# Single-residue changes in a minibinder against a Bacillus sigma-70 region 2 protein

Target, an RNA polymerase sigma-70 region 2 domain-containing protein from Bacillus: MKAIPDAFACMARYLMEDDEASAELWNKVLLAAKKNGLGNDEEAILPAAVESLRVLMRKMKSSQPAKSPAAYFYVVIDRKLKLLKVHF

Starting binder, 90 residues: SEEDEKLEKEKKELLKILEKIQDKWFEDAFKEINKKGVDYSAKNKDNGPGGKPARQLDAIQKPLDKKYKKQYDKYENKLRKVVKKEKELQ

Predicted complex (target, then binder):
Amino acid sequence: MKAIPDAFACMARYLMEDDEASAELWNKVLLAAKKNGLGNDEEAILPAAVESLRVLMRKMKSSQPAKSPAAYFYVVIDRKLKLLKVHF
Amino acid sequence: SEEDEKLEKEKKELLKILEKIQDKWFEDAFKEINKKGVDYSAKNKDNGPGGKPARQLDAIQKPLDKKYKKQYDKYENKLRKVVKKEKELQ
Repeated sequence: MKAIPDAFACMARYLMEDDEASAELWNKVLLAAKKNGLGNDEEAILPAAVESLRVLMRKMKSSQPAKSPAAYFYVVIDRKLKLLKVHF
Repeated sequence: SEEDEKLEKEKKELLKILEKIQDKWFEDAFKEINKKGVDYSAKNKDNGPGGKPARQLDAIQKPLDKKYKKQYDKYENKLRKVVKKEKELQ
């Protein structure tokens, strides 16, 4: 099943107001997880993904919103998952 | 136990230090992403693996990883040791 976790989907829907864009952000999470060797470890991935949405939200509300939200989000989640490798 | 509390305190301090290094890395990365106008949306036909946006992001991240490598490795290695000891006590 490739369903988006509810915690992520609810928050992404609130931020993006577009289900298709929200699904795209989850795809970036999956790409970053694969890159960092975390695969399907949702328990490790989901908290980092939700926090990355919070970072994106704060940036989008700032005086200089990200011009490319997907690129911004990917870099955030990729970096956070890199740190998590210490725990595996 | 006293050992468990010591390890938890050290782990929290190391995570805080790594977070600060991460913040500086992100600040640099975000400036470059905006400057280059990287379009990693689904609407960009080149947004797949190996496409131009992915290559632009790699090109941005590699120099920044190099810039912060010494600081990052120092504290990441210390954190790995603390986590290992923590798991051994469980």

All structures and binding effects described here were computed, and none was measured in an experiment.

The site centred on a target helix that displayed A71, Y72, V75 and V76, followed by the basic R79 and K82 and then V86. Binder helix 1 met it with Q22, W25, F26, F30 and I33, and helix 2 with L57, D65, E76 and L79. The binder loop between them reached target E24, K28 and S68.

## F30M

Methionine at binder position 30 was expected to hurt binding relative to the starting design. F30, in helix 1, had rested against target Y72 and V76, whereas the variant could not be placed with confidence. A flexible chain may have been a poor substitute for the flat ring.

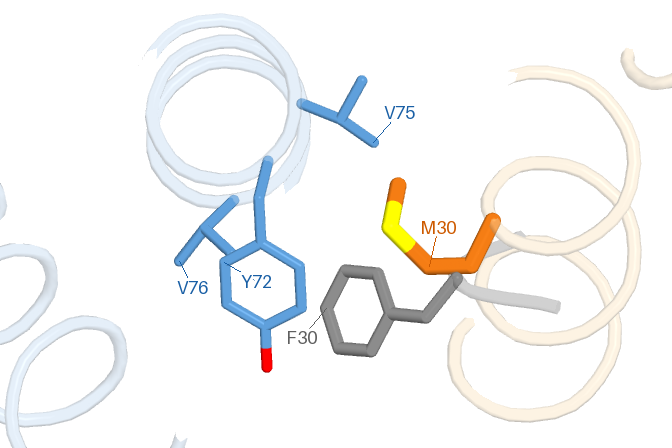
F30M beside target Y72, V75 and V76, with the old side chain in gray, the new one in orange and target residues in blue. Only one of the repeated predictions is pictured each time, with dashes for its possible hydrogen bonds; the text follows the consensus of the predictions, so the two can differ.

## L57M

L57M, in binder helix 2, made the design less likely to bind, by the model. Leucine had covered target A71 and V75, and no reliable pose emerged with methionine. Both are hydrophobic, so the branched shape probably mattered. The starting design remained the running best.

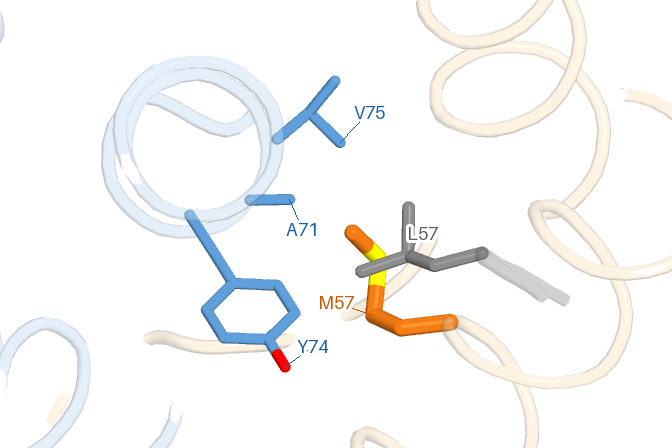
L57M with target A71, Y74 and V75.

## E19Y

E19Y was predicted to be strongly beneficial. The glutamate in binder helix 1 had made no lasting contact, but tyrosine lay against target L83, as binder L15 and L18 now did too. Binder Q22 exchanged its packing on target R79 for a hydrogen bond to that residue's backbone, and binder F26 left target V75. Replacing a charge with a ring plausibly completed a hydrophobic cluster around L83. The change was carried forward.

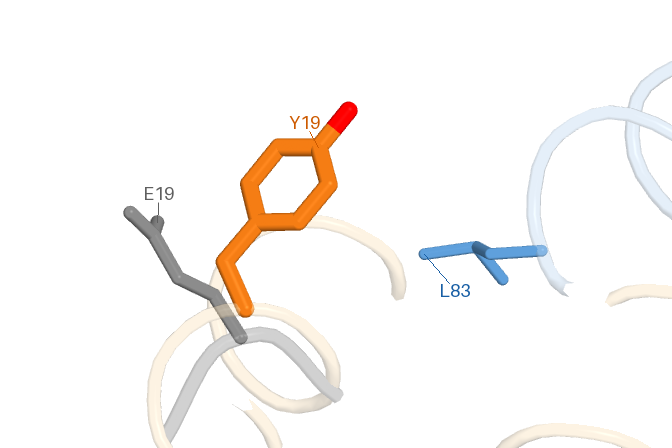
E19Y with target L83.

## S41K

Lysine at binder loop position 41 was expected to hurt greatly compared with the E19Y design. Serine had only grazed target E24 and A70. Although lysine could in principle pair with E24, the model found no dependable pose, suggesting that a long side chain fitted poorly here.

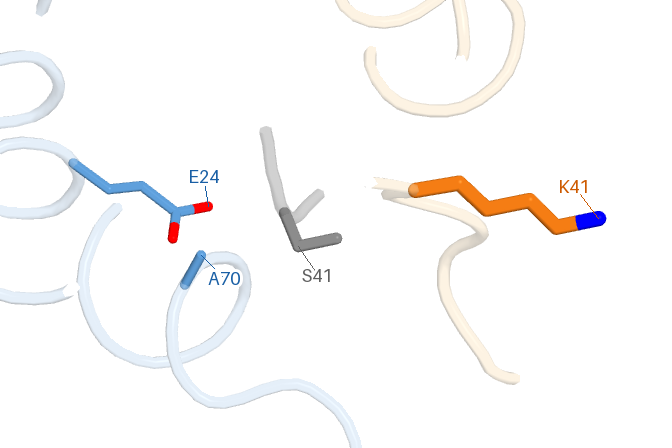
S41K laid onto the earlier design's pose, with target E24 and A70.

## Q22I

By the model, Q22I left the design far less likely to bind. The glutamine in binder helix 1 had hydrogen-bonded to the backbone of target R79, which an isoleucine side chain cannot do. That loss was a likely cause, although the variant's placement was too uncertain to confirm it.

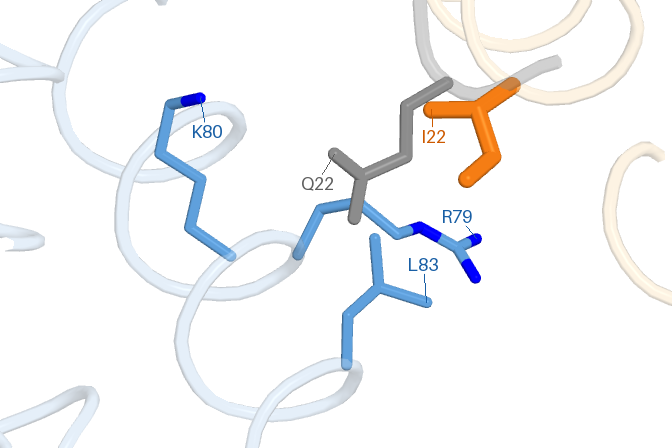
Q22I with target R79, K80 and L83.

## S41Y

S41Y was predicted to be strongly deleterious. In place of serine's light contact with target E24 and A70, tyrosine gave no trustworthy arrangement of the complex. Two chemically different, larger residues had now behaved alike, hinting that the binder loop needed serine's small size or the conformation it supported.

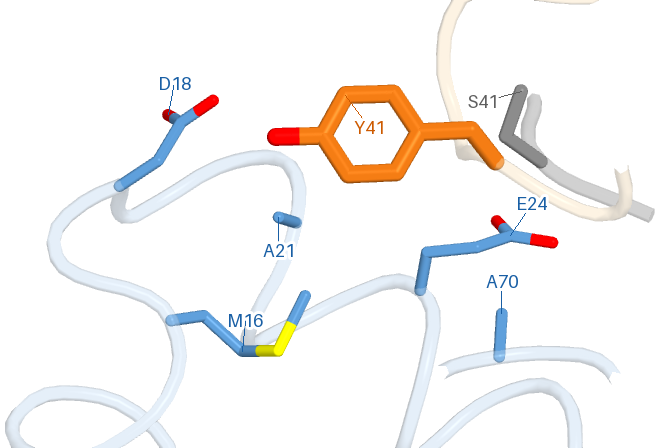
S41Y with target M16, D18, A21, E24 and A70.

## L79F

L79F, in binder helix 2, was expected to hurt considerably. Leucine had touched target V86, while phenylalanine held no consistent contact. Binder L15, L18 and Y19 all lost target L83, although binder F26 regained target V75 and binder D65 formed a salt bridge with target K82. The larger ring may have shifted this end of the interface.

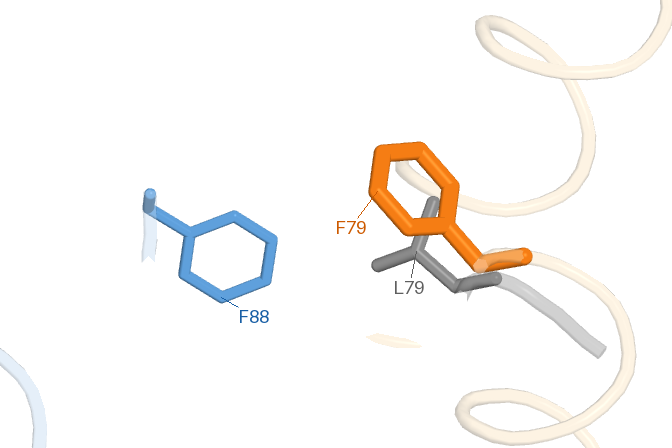
L79F with target F88, the old binder laid onto the new pose.

## E76K

The charge reversal E76K made binding far less likely, by the model. Both residues packed against target V86 from binder helix 2, but binder R80 lost its contact with V86, and binder Q22 its bond to the backbone of target R79. A positive charge probably suited this basic target helix poorly.

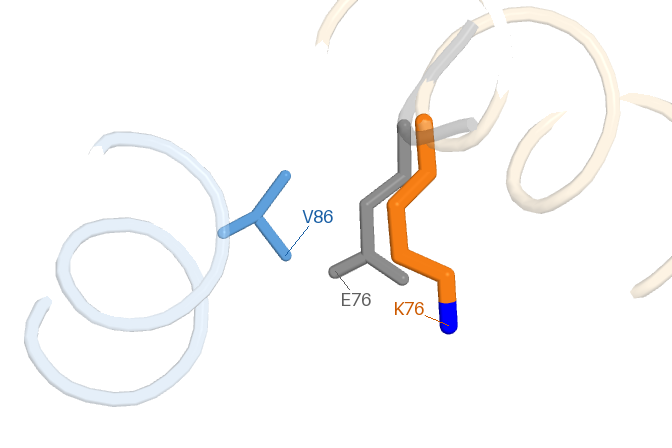
E76K with target V86.

## D4L

D4L was expected to help. Neither residue at this position, near the start of binder helix 1, kept any contact with the target. Further along, binder F30 gained target P65 and A66 while losing target V76 and a backbone hydrogen bond with target Y72. The contacts did not explain how so distant a change helped. E19Y+D4L became the running best.

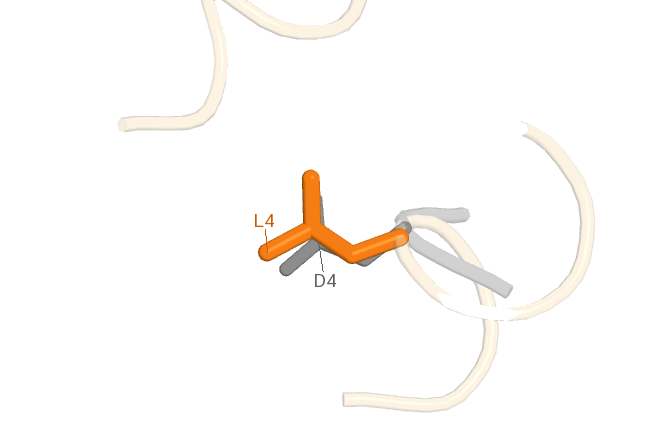
D4L, with no target residue near enough to be drawn.

## Q61Y

A strongly deleterious effect was predicted for Q61Y in binder helix 2. Glutamine had contacted target V75 and hydrogen-bonded to target R79, whereas tyrosine kept V75 and bonded to target D78. Binder L57 moved from target A71 to Y74, and binder F26 gained V75. Meanwhile, binder E27 lost its salt bridge with target K59, and binder F30 lost target P65. Making room for the ring apparently disturbed both helices.

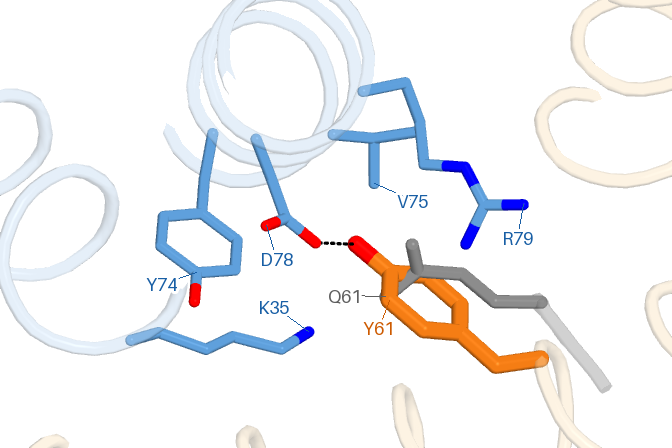
Q61Y with target K35, Y74, V75, D78 and R79.

## Y40I

With Y40I, the design was far less likely to bind, by the model. The binder loop tyrosine had nestled among target K28, A70, A71 and Y74, its backbone hydrogen-bonded to K28. The variant had no reliable pose. Isoleucine, short and branched close to the backbone, probably could not span this surface.

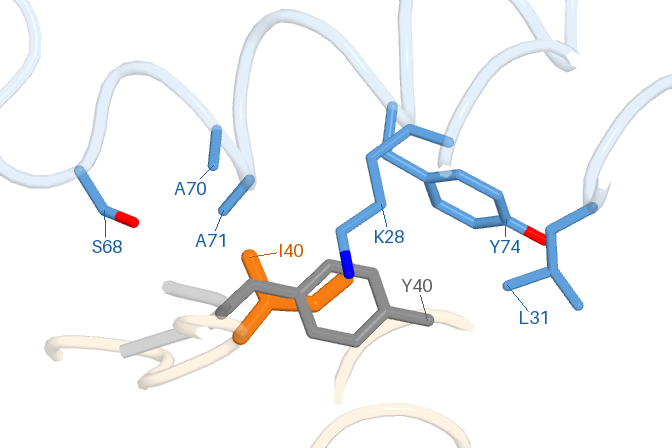
Y40I with target K28, L31, S68, A70, A71 and Y74.

## V38K

V38K was expected to hurt severely. Lysine preserved the binder loop's backbone hydrogen bond to target S68 but gave up valine's contact with target A71. Nearby, binder Y40 lost its hydrogen bond to target K28 and its packing against K28 and A70. The compact valine seemed to help seat the loop.

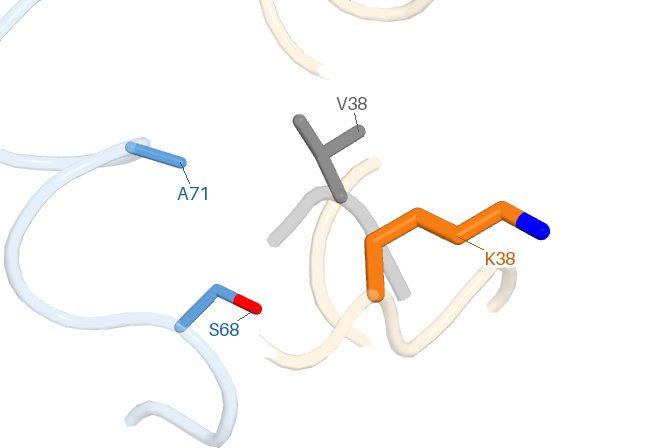
V38K with target S68 and A71.

## Y40W

Tryptophan at binder position 40 was predicted to be highly deleterious. It retained packing with target K28, A71 and Y74 and traded A70 for L31, while its backbone hydrogen bond switched from K28 to target S68. Binder F30 moved from target P65 and A66 to Y72, V75 and V76, and the salt bridge from binder E27 to target K59 disappeared. The double ring may have fitted only by displacing the binder.

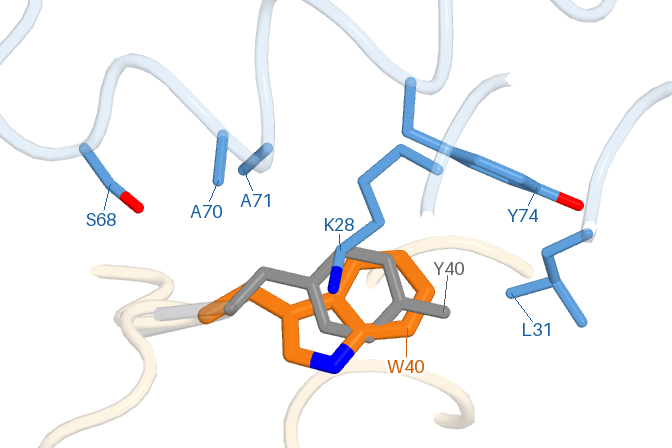
Y40W with target K28, L31, S68, A70, A71 and Y74.

## E27W

E27W made the design less likely to bind, by the model. The glutamate in binder helix 1 had formed a salt bridge with target K59, which tryptophan merely brushed. The change apparently sacrificed a charge pair for little packing in return.

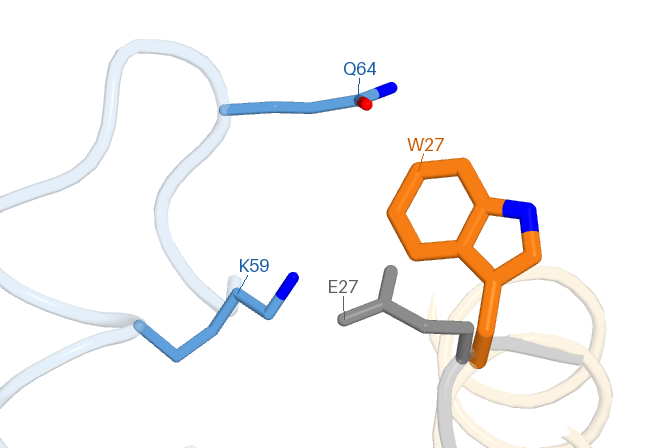
E27W with target K59 and Q64.

## L18K

L18K, in binder helix 1, was expected to hurt substantially. Leucine had leaned on target L83, but lysine found no stable partner, and binder L15 and Y19 also lost L83. Binder Q22 bonded to target R79 elsewhere than its backbone. New contacts from binder L57 to target Y74 and binder D58 to target K35 did not compensate. A charge probably broke up the hydrophobic cluster.

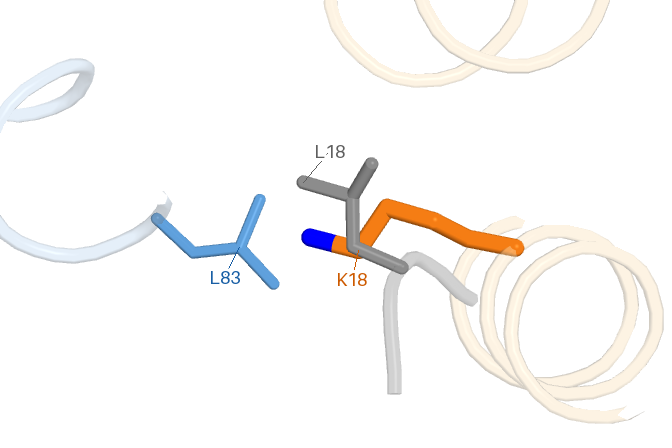
L18K with target L83.

## Y72F

Y72F, in binder helix 2, was predicted to be beneficial. Tyrosine had scarcely reached target L83, whereas phenylalanine packed against target R79. Binder Q22 gained target K80, binder F26 gained target V55, and binder Q61 moved its hydrogen bond from R79 to target D78. Binder L15 left L83, and Q22 lost its bond to the R79 backbone. Removing the hydroxyl may have let the ring settle along the arginine's nonpolar stem. E19Y+D4L+Y72F became the running best.

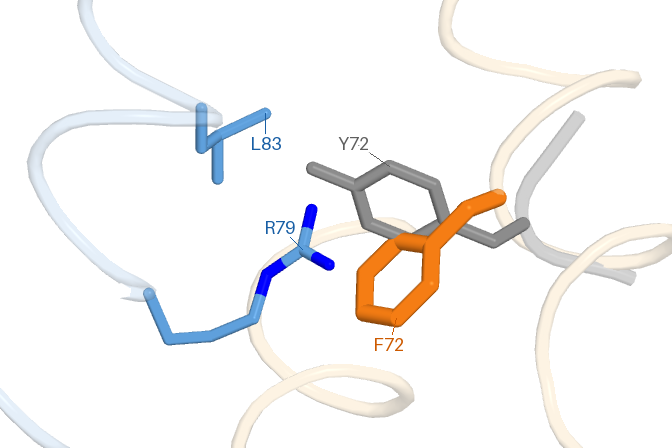
Binder Y72F with target R79 and L83.

## Y40R

Against that running best, Y40R was expected to hurt. Arginine kept the binder loop's backbone bond to target K28 and its packing with K28, A70 and A71, and binder F30 gained target Q64. However, the contact with target Y74 was lost and a positive charge now sat beside K28, either of which could have accounted for the result.

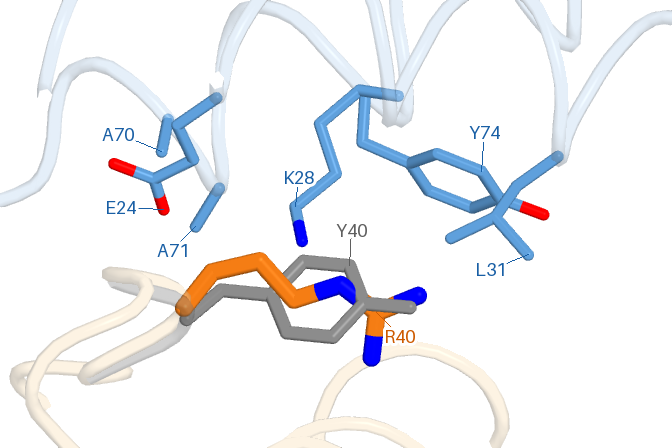
Y40R with target E24, K28, L31, A70, A71 and Y74.

## Y40F

Y40F was predicted to be roughly neutral. Phenylalanine reproduced the tyrosine's contacts with target K28, A70, A71 and Y74, including the backbone hydrogen bond, and added target L31. Together, the variants at this binder position suggested that a single aromatic ring mattered and its hydroxyl did not. The running best kept Y40.

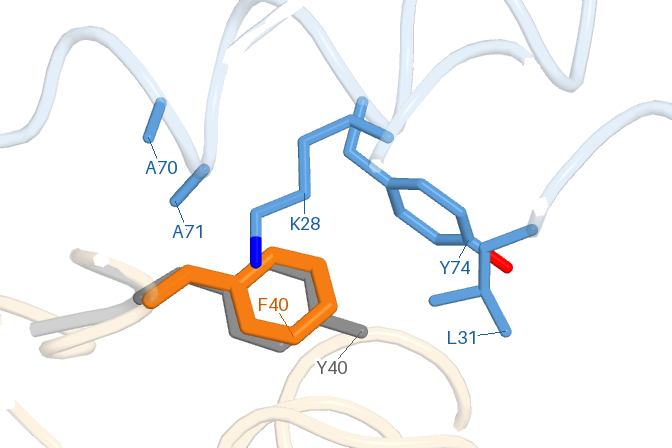
Y40F with target K28, L31, A70, A71 and Y74.

## D4L+E19Y+Y72F

The best design overall combined D4L+E19Y+Y72F. By the model, it was far more likely to bind than the starting design, and its interface was predicted with confidence.

Final binder: SEELEKLEKEKKELLKILYKIQDKWFEDAFKEINKKGVDYSAKNKDNGPGGKPARQLDAIQKPLDKKYKKQFDKYENKLRKVVKKEKELQ

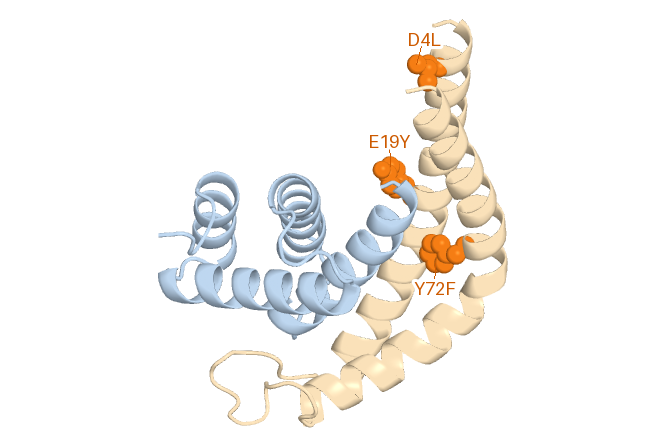
The whole final complex, with the target in pale blue, the binder in pale orange and the side chains that differ from the start as orange spheres.

## What the predictions favored

The predictions favored a hydrophobic core, with binder W25, F26, F30, I33 and L57 covering the target helix from A71 to K80. Methionine was a poorer choice at both 30 and 57. Further along, uncharged L18 and Y19 suited target L83, F72 suited target R79, and leucine at 79 suited target V86 better than phenylalanine did. Leucine was also preferred to aspartate at binder position 4, for no evident reason.

In the binder loop, the favored pattern was a compact hydrophobic residue at 38, tyrosine or phenylalanine at 40, and a small serine at 41, with backbone hydrogen bonds to target S68, K28 and E24.

Around the core, the predictions favored polar partners for a largely basic surface. Binder E27 paired with target K59, binder D65 with target R79 and K82, and binder E76 with R79, while glutamine was preferred at 22 and 61. They argued against positive charge at binder positions 18, 38, 40, 41 and 76, against isoleucine at 22 or 40, and against added aromatic bulk at 27, 40, 41, 61 or 79.